Edits to a minibinder against Xenopus tropicalis DPCD

A loop tryptophan was the most distinctive residue of the site on Protein DPCD from Xenopus tropicalis, a surface of strands and loops that mixed nonpolar, polar and charged side chains. The binder was a helical minibinder of 75 residues. All structures were predicted, and every statement about binding rests on computed assessments of their interfaces rather than on measurement.

Target sequence: MALPSWLESLKAAQKTCILQDGRRKVHYLFSDGKEMAEEYDAKSHELLVRKWRQKSALGAYGQWQIEVGDPPLPVAGTIQSDFLKESSSNPTFTRKDTKSSFQWRIRNLPYAKEVYSVTVDKKDRCCIIRTTNKKYYKKFSIPDLDRCQLDLNENALSFAHANNTLIVTYQKPKEILSLEEELQRELKSLKTTNEGDVECKTQ

Starting binder: QPTAAQRALHVAHLFLPEEQEQQLQQQMEGLSDEERVERFAAALSEKDLRLFRKLFRRFQREEREQQEEERRRHQ

Co-folded model of the target and the binder:
């Protein structure tokens, strides 16, 4: 009848935490076999990466699907595929949260700020980015709200455009802020395996 | 209750890029979980291997503690 809340699922998941390369890395195994991996900055505790993986019905692992963070990028050298992108360079779409907001950054959008429209579609439970010149369209959801069964609030959504980058911001509701605070307390209680000093030399 | 080997395999992505992990998984079909842990460990750099072994020893301790608690409950 009642499914466990998202917070209850997070608490019940089998979790493994390590500190490596200045990041707290957490792996979650949920009871349905779904996996989540998160990385937090060890100093600021801000979320840097959240990604998901699930085994197929035949037991093979799928690829990780990134929810938060930059996708793996090629080394910053020249990229031959840019030759095919003409004048507009391929826009990128990445999510990078702050503690108080969800944020999406769309780079390589060179149009005047007046042409952008960012709206909520309550029927489809998504945000839509459009340009009046019809050169860009993006529809995306906010999974955090879906997992917590929270409605999209148009008044939480805003955007800014500068330096060919559109930054879309959605203010986190109190329910999300409270959940994130509780999760941090849960993660701090975990045993953490560090890359730091070795304690035993008798190996 | 997952074994130490099963726990180690679940967290393997913390140590290898996704492509290398998937290639290794294909090479390990048919192996036991313990054999898979050894094959995975053999693919790690020296630094990552030390961290992985530290984590695996922790899982093994936790597994032994769980088994001892189970025995006490079933006396």
């Amino acid at each position: 009848m009642a499914l466990p809340s998202w917070l209850e699922s997070l608490k019940a998941a089998q979790k493994t935490c390590i500190l490596q390369d200045g990041r707290r890395k957490v792996h979650y195994l949920f009871s349905d076999g779904k996996e989540m991996a998160e990385e937090y900055d060890a100093k600021s505790h801000e979320l840097l990466v959240r990604k998901w993986r699930q085994k197929s019905a035949l037991g093979a692992y799928g690829q990780w699907q990134i929810e938060v963070g930059d996708p793996p990028l090629p080394v910053a050298g020249t990229i031959q595929s840019d030759f095919l992108k003409e004048s507009s360079s391929n826009p990128t779409f990445t999510r990078k949260d702050t503690k108080s907001s969800f944020q999406w950054r769309i780079r390589n959008l060179p149009y005047a700020k007046e042409v952008y429209s960012v709206t909520v579609d309550k029927k489809d439970r998504c945000c839509i980015i459009r340009t009046t010149n019809k050169k860009y369209y993006k529809k995306f959801s906010i999974p955090d709200l879906d997992r917590c069964q929270l409605d999209l609030n148009e008044n939480a959504l805003s955007f800014a455009h500068a330096n060919n980058t559109l930054i879309v911001t959605y203010q986190k509701p109190k329910e999300i802020l409270s959940l994130e605070e509780e999760l941090q307390r849960e993660l701090k209680s975990l045993k953490t395996t560090n890359e730091g000093d070795v304690e035993c030399k008798t190996q | 209750q997952p074994t130490a080997a099963q726990r180690a395999l679940h967290v393997a992505h913390l140590f290898l890029p996704e492509e290398q992990e998937q290639q290794l998984q294909q090479q390990m079909e048919g192996l036991s979980d313990e054999e898979r842990v050894e094959r995975f460990a053999a693919a790690l750099s020296e630094k990552d291997l030390r961290l992985f072994r530290k984590l695996f020893r922790r899982f093994q301790r936790e597994e032994r503690e769980q088994q001892e608690e189970e025995r006490r409950r079933h006396q």

At the start, binder helix 1 lay against the target strands around T16, I18 and H27, helix 2 reached target Y61 and W64, and helix 4 met both the strands and the target loop around T193. Each variant was made from and compared with the best design so far, called the template.

(1) The H13W+K47S variant was expected to bind less tightly than the starting template. In helix 1, H13 had rested against target H27, A37 and W64, whereas the larger tryptophan only grazed target R53 and Y61. In helix 4, serine gave up the salt bridges from K47 to target D21 and E195. Either loss could have mattered, and the template was unchanged.

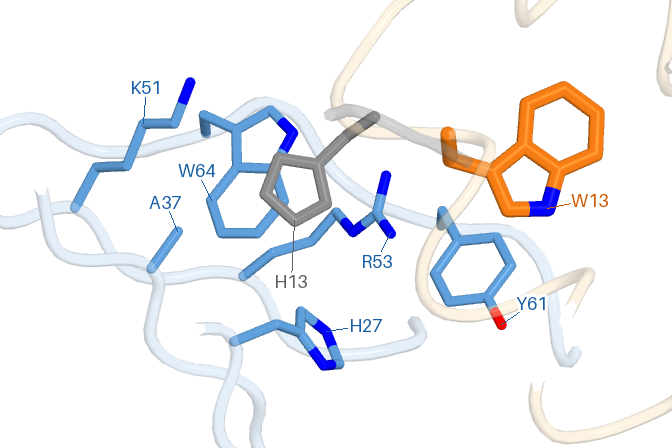
H13W is shown with the old side chain in gray, the new one in orange, and target H27, A37, R53, Y61 and W64 in blue. Throughout, dashed lines are the polar contacts of just the one model drawn; some don't hold up in repeat predictions, and the text doesn't count them.

(2) In the modelled complex, R53Q+F59L bound more favorably than the template. Binder position 53, in helix 4, had no stable target contact before or after. F59 in the same helix had touched target T16, which the smaller leucine no longer did, while binder L14 gained target K25. These contacts did not readily explain the improvement. Both edits were carried forward.

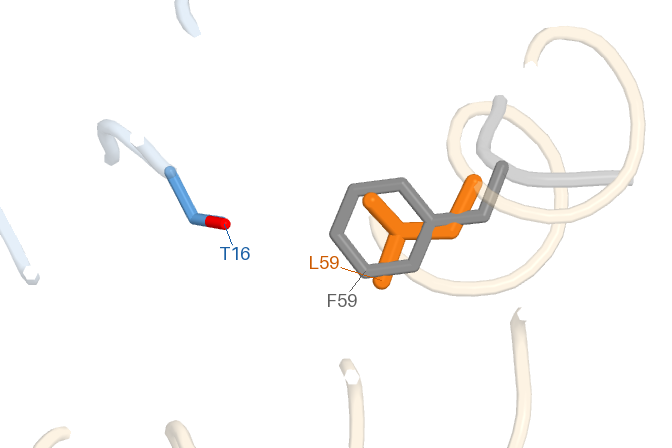
F59L is shown beside target T16.

(3) The model indicated that L14M+E18D+K47S strengthened the interface. In helix 1, the longer, flexible methionine kept the leucine's contacts with target I18 and K25 and added V26 and H27. In helix 2, aspartate stayed against target W64, losing the backbone hydrogen bond there and the contact with Q63 but forming a salt bridge with target K51. K47S again removed two salt bridges, so these appeared dispensable in this setting. No single edit could be credited, and all three entered the template.

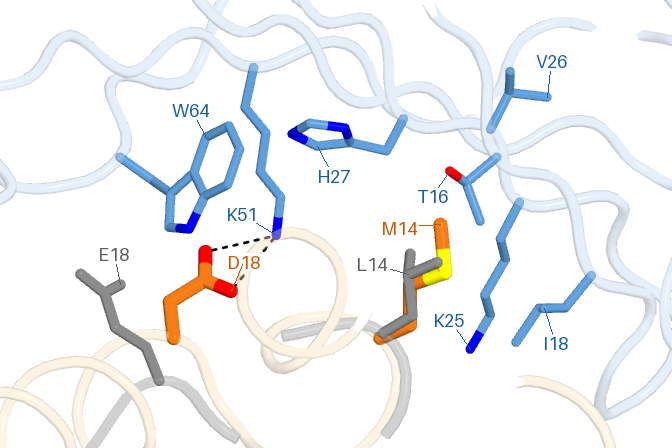
L14M and E18D are shown with target I18, K25, V26, H27, K51 and W64.

(4) With H10Y+R58Y in place, predicted binding was far worse. Tyrosine at binder position 10 kept the contact with target H27 and added L29 and E35. In helix 4, R58 had hydrogen-bonded to target T193 and the backbone of C17 and K191, but its replacement merely lay against T192, T193 and E195. A tyrosine cannot reproduce arginine's several hydrogen-bond donors, which may explain the decline, although the edits were not separated. Neither was kept.

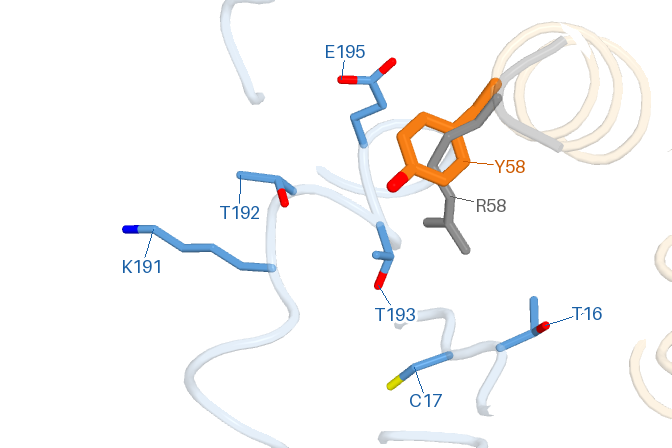
R58Y is shown with target C17, K191, T192, T193 and E195.

(5) With M14F+K54Q, computed affinity decreased slightly. The rigid phenylalanine retained target I18, K25 and V26 but exchanged H27 for A37. In helix 4, K54 had contacted target T193 and hydrogen-bonded to the backbone of N194, whereas glutamine engaged D197. Binder D18 also lost its contacts with target K51 and W64. The small cost could not be assigned to one edit, and the template stood.

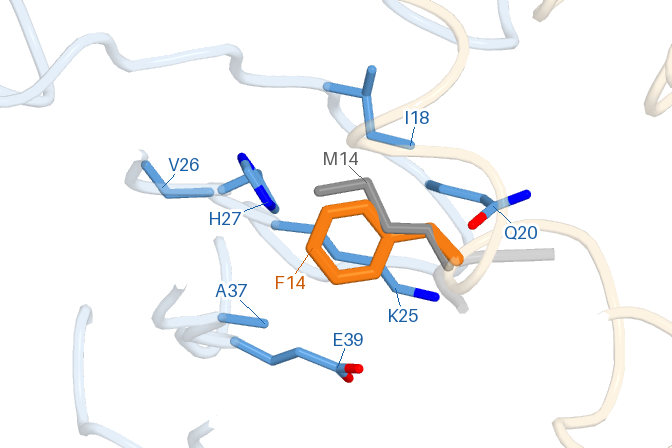
M14F is shown among target I18, K25, V26, H27 and A37.

(6) The L51R variant was expected to bind less tightly than the template. In helix 4, L51 had nestled among target Q20, T193, N194 and E195. Arginine formed salt bridges with target D21 and E195 but left T193 and N194, and binder D48 lost its hydrogen bond to target Q20. The new charge pairs apparently did not repay the loss of leucine's close fit, and the edit was dropped.

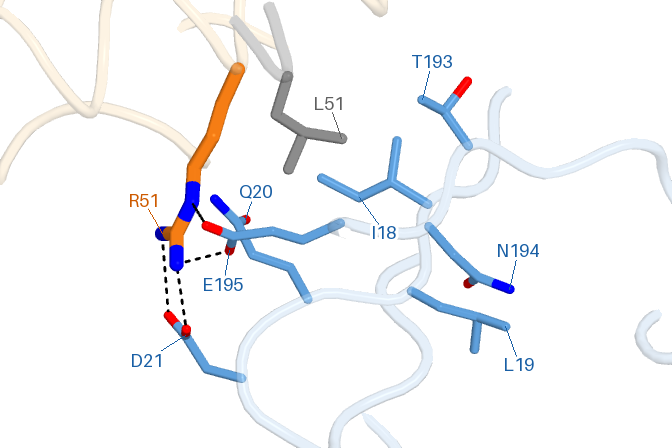
L51R is shown with target Q20, D21, T193, N194 and E195.

(7) In the modelled complex, L51T bound less favorably than the template. Of the leucine's four target partners, the shorter, more polar threonine retained only E195, and binder L55 lost target T16. The position seemed to need enough nonpolar bulk to span strand and loop, so leucine remained.

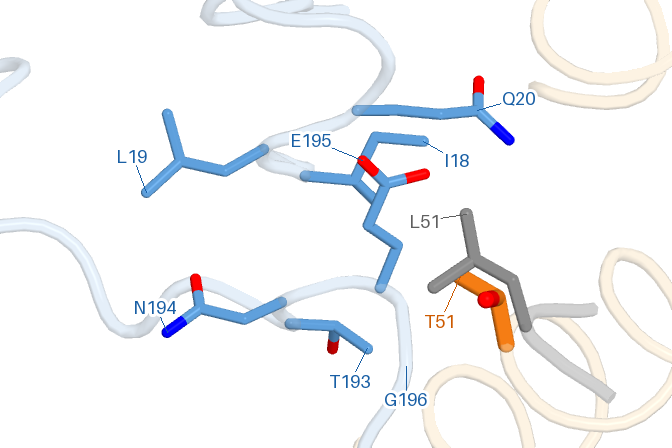
L51T is shown with target Q20, T193, N194 and E195.

(8) The model predicted that M14W strengthened the interface. Tryptophan preserved the methionine's contacts with target I18, K25, V26 and H27, and added T16 and a backbone hydrogen bond with Q20. Its broad ring probably covered the strands more fully. The gain came despite losses elsewhere, including the salt bridge from binder D18 to target K51. This single edit was carried forward.

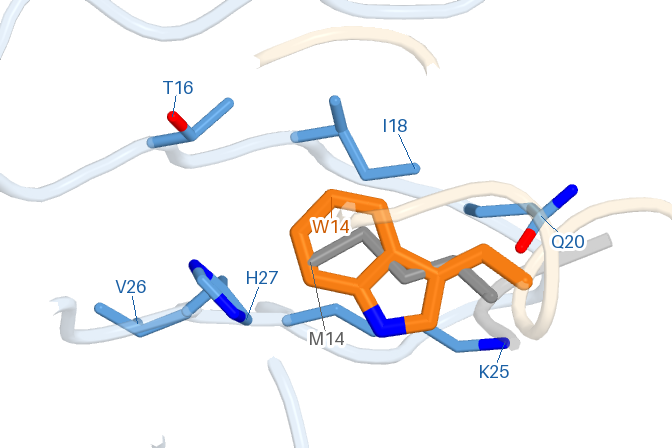
M14W is shown among target T16, I18, Q20, K25, V26 and H27.

(9) With R7L+L51Y+L55N in place, predicted binding was far worse. In helix 1, R7 had contacted target Q14 and hydrogen-bonded to T16 and the backbone of K15. In helix 4, L51 had bridged strand and loop, as had L55 through target T16, I18 and T193. The variant could not be placed reliably on the target, so its contacts were unknown. Removing hydrogen-bond donors and two fitted leucines together may have undermined both helices. The template was retained.

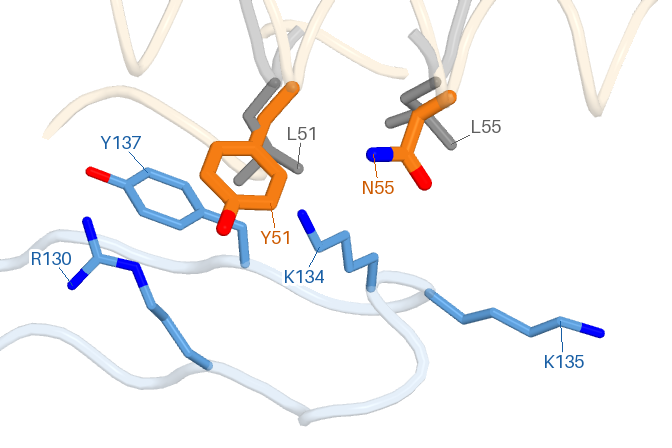
L51Y and L55N are shown with the old binder laid onto the new pose, near target R130, K134, K135 and Y137.

(10) With P2L+W14L+E46S, computed affinity fell sharply. Leucine at binder position 14 touched only target I18, a fraction of the surface that tryptophan had covered. At position 2, in the binder's opening loop, leucine kept target L29 but lost Q14, while position 46 in helix 4 had no lasting contact in either form. The binder shifted, and its R7 lost hydrogen bonds to target K15 and T16. Removal of the ring was the likeliest cause, though it was not isolated. None of the edits was kept.

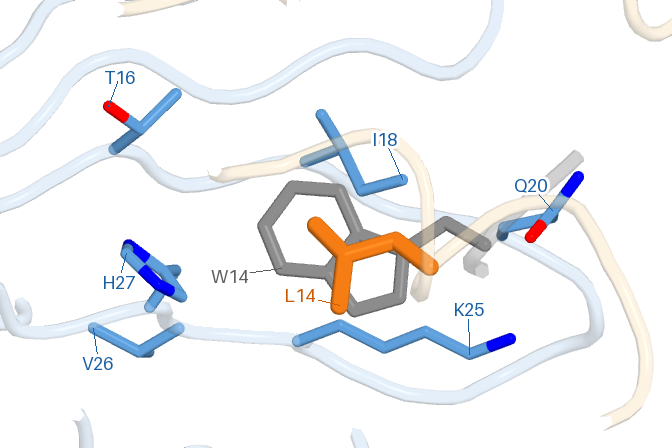
W14L is shown with target T16, I18, Q20, K25, V26 and H27.

(11) The model indicated that P2L+W14M weakened the interface. Binder L2 again contacted only target L29. Methionine held target I18, K25, V26 and H27 but gave up T16 and the hydrogen bond with Q20. The decline was milder than in variant 10, consistent with methionine lying between tryptophan and leucine at this position, although accompanying edits blurred the comparison. The template kept P2 and W14.

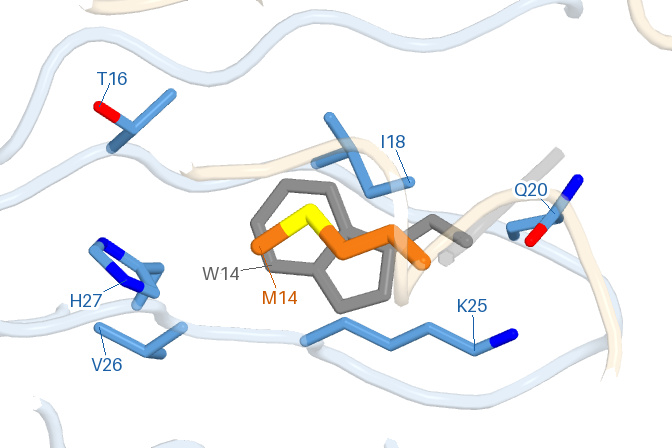
W14M is shown with target T16, I18, Q20, K25, V26 and H27.

(12) The K54H+L59T variant was expected to bind far less tightly than the template. Like glutamine in variant 5, histidine left target T193 and N194 for D197. Binder L59 had only brushed target T16, and threonine made no stable contact. In helix 1, R7 lost its hydrogen bonds to target K15 and T16, and V11 lost target T16. The local changes hardly explained so large a decline, which may have reflected this wider disturbance. Both edits were discarded.

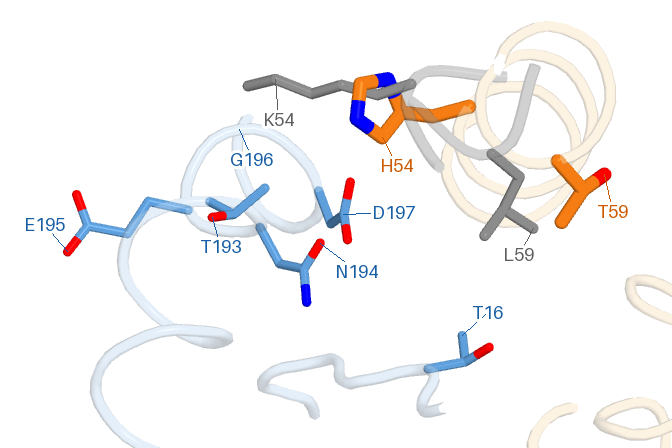
K54H and L59T are shown with target T16, T193, N194 and D197.

(13) In the modelled complex, L51S bound less favorably than the template. The small, polar serine held none of the leucine's contacts with target Q20, T193, N194 and E195, and binder K54 lost target T193. New salt bridges elsewhere, including binder R57 to target E199, did not compensate. As with arginine and threonine, the loss of nonpolar packing was the probable cause, and L51 stayed.

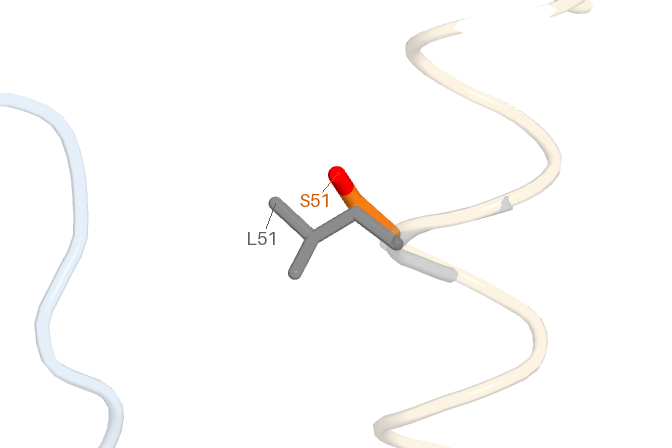
L51S is shown with the old binder laid onto the new pose and no target residue near enough to be drawn.

(14) With H10G+H13W in place, predicted binding was far worse. Binder H10 had lain against target H27 and made a backbone hydrogen bond with target R53, whereas glycine made only glancing contacts and may also have destabilized helix 1. Tryptophan at position 13 exchanged a hydrogen bond to target K51 and contact with W64 for contact with target R53. Both variants containing H13W fared poorly, but neither tested it alone. The template was unchanged.

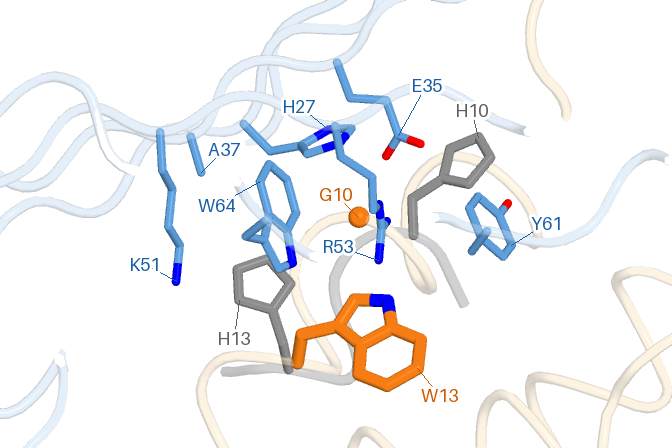
H10G and H13W are shown with target H27, E35, K51, R53 and W64.

The best design overall was variant 8, which differed from the start by L14W+E18D+K47S+R53Q+F59L. It was predicted to bind far better than the starting design, and its interface was modelled with confidence.

Final binder: QPTAAQRALHVAHWFLPDEQEQQLQQQMEGLSDEERVERFAAALSESDLRLFQKLFRRLQREEREQQEEERRRHQ

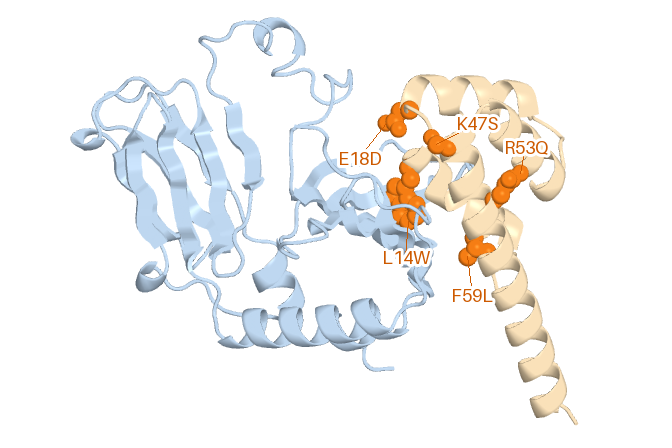
The final complex is shown with the target in pale blue, the binder in pale orange, and side chains that differ from the start as orange spheres.

The predictions favored an interface carried by binder helices 1 and 4. In helix 1, the clearest preference was for tryptophan at position 14, spread across target T16, I18, K25, V26 and H27. Around it, the best design had an arginine at 7 hydrogen-bonding to target K15 and T16, a small nonpolar valine at 11, and compact, polar histidines at 10 and 13, the latter against target W64. In helix 4, the predictions favored leucine at 51 over arginine, threonine or serine, despite its polar surroundings. Leucine at 55 added packing, while the long, basic K54 and R58 hydrogen-bonded to the backbone of the target loop. Only positions 14 and 51 were edited alone, and V11 was never varied, so the other preferences were less certain.

The predictions disfavored smaller side chains at binder position 14, charged or short polar ones at 51, and combinations that put tryptophan at 13 or removed the hydrogen bonds of R7, K54 or R58. Salt bridges were a poor guide, since those of binder K47 could be given up and those added by L51R did not make up for the leucine.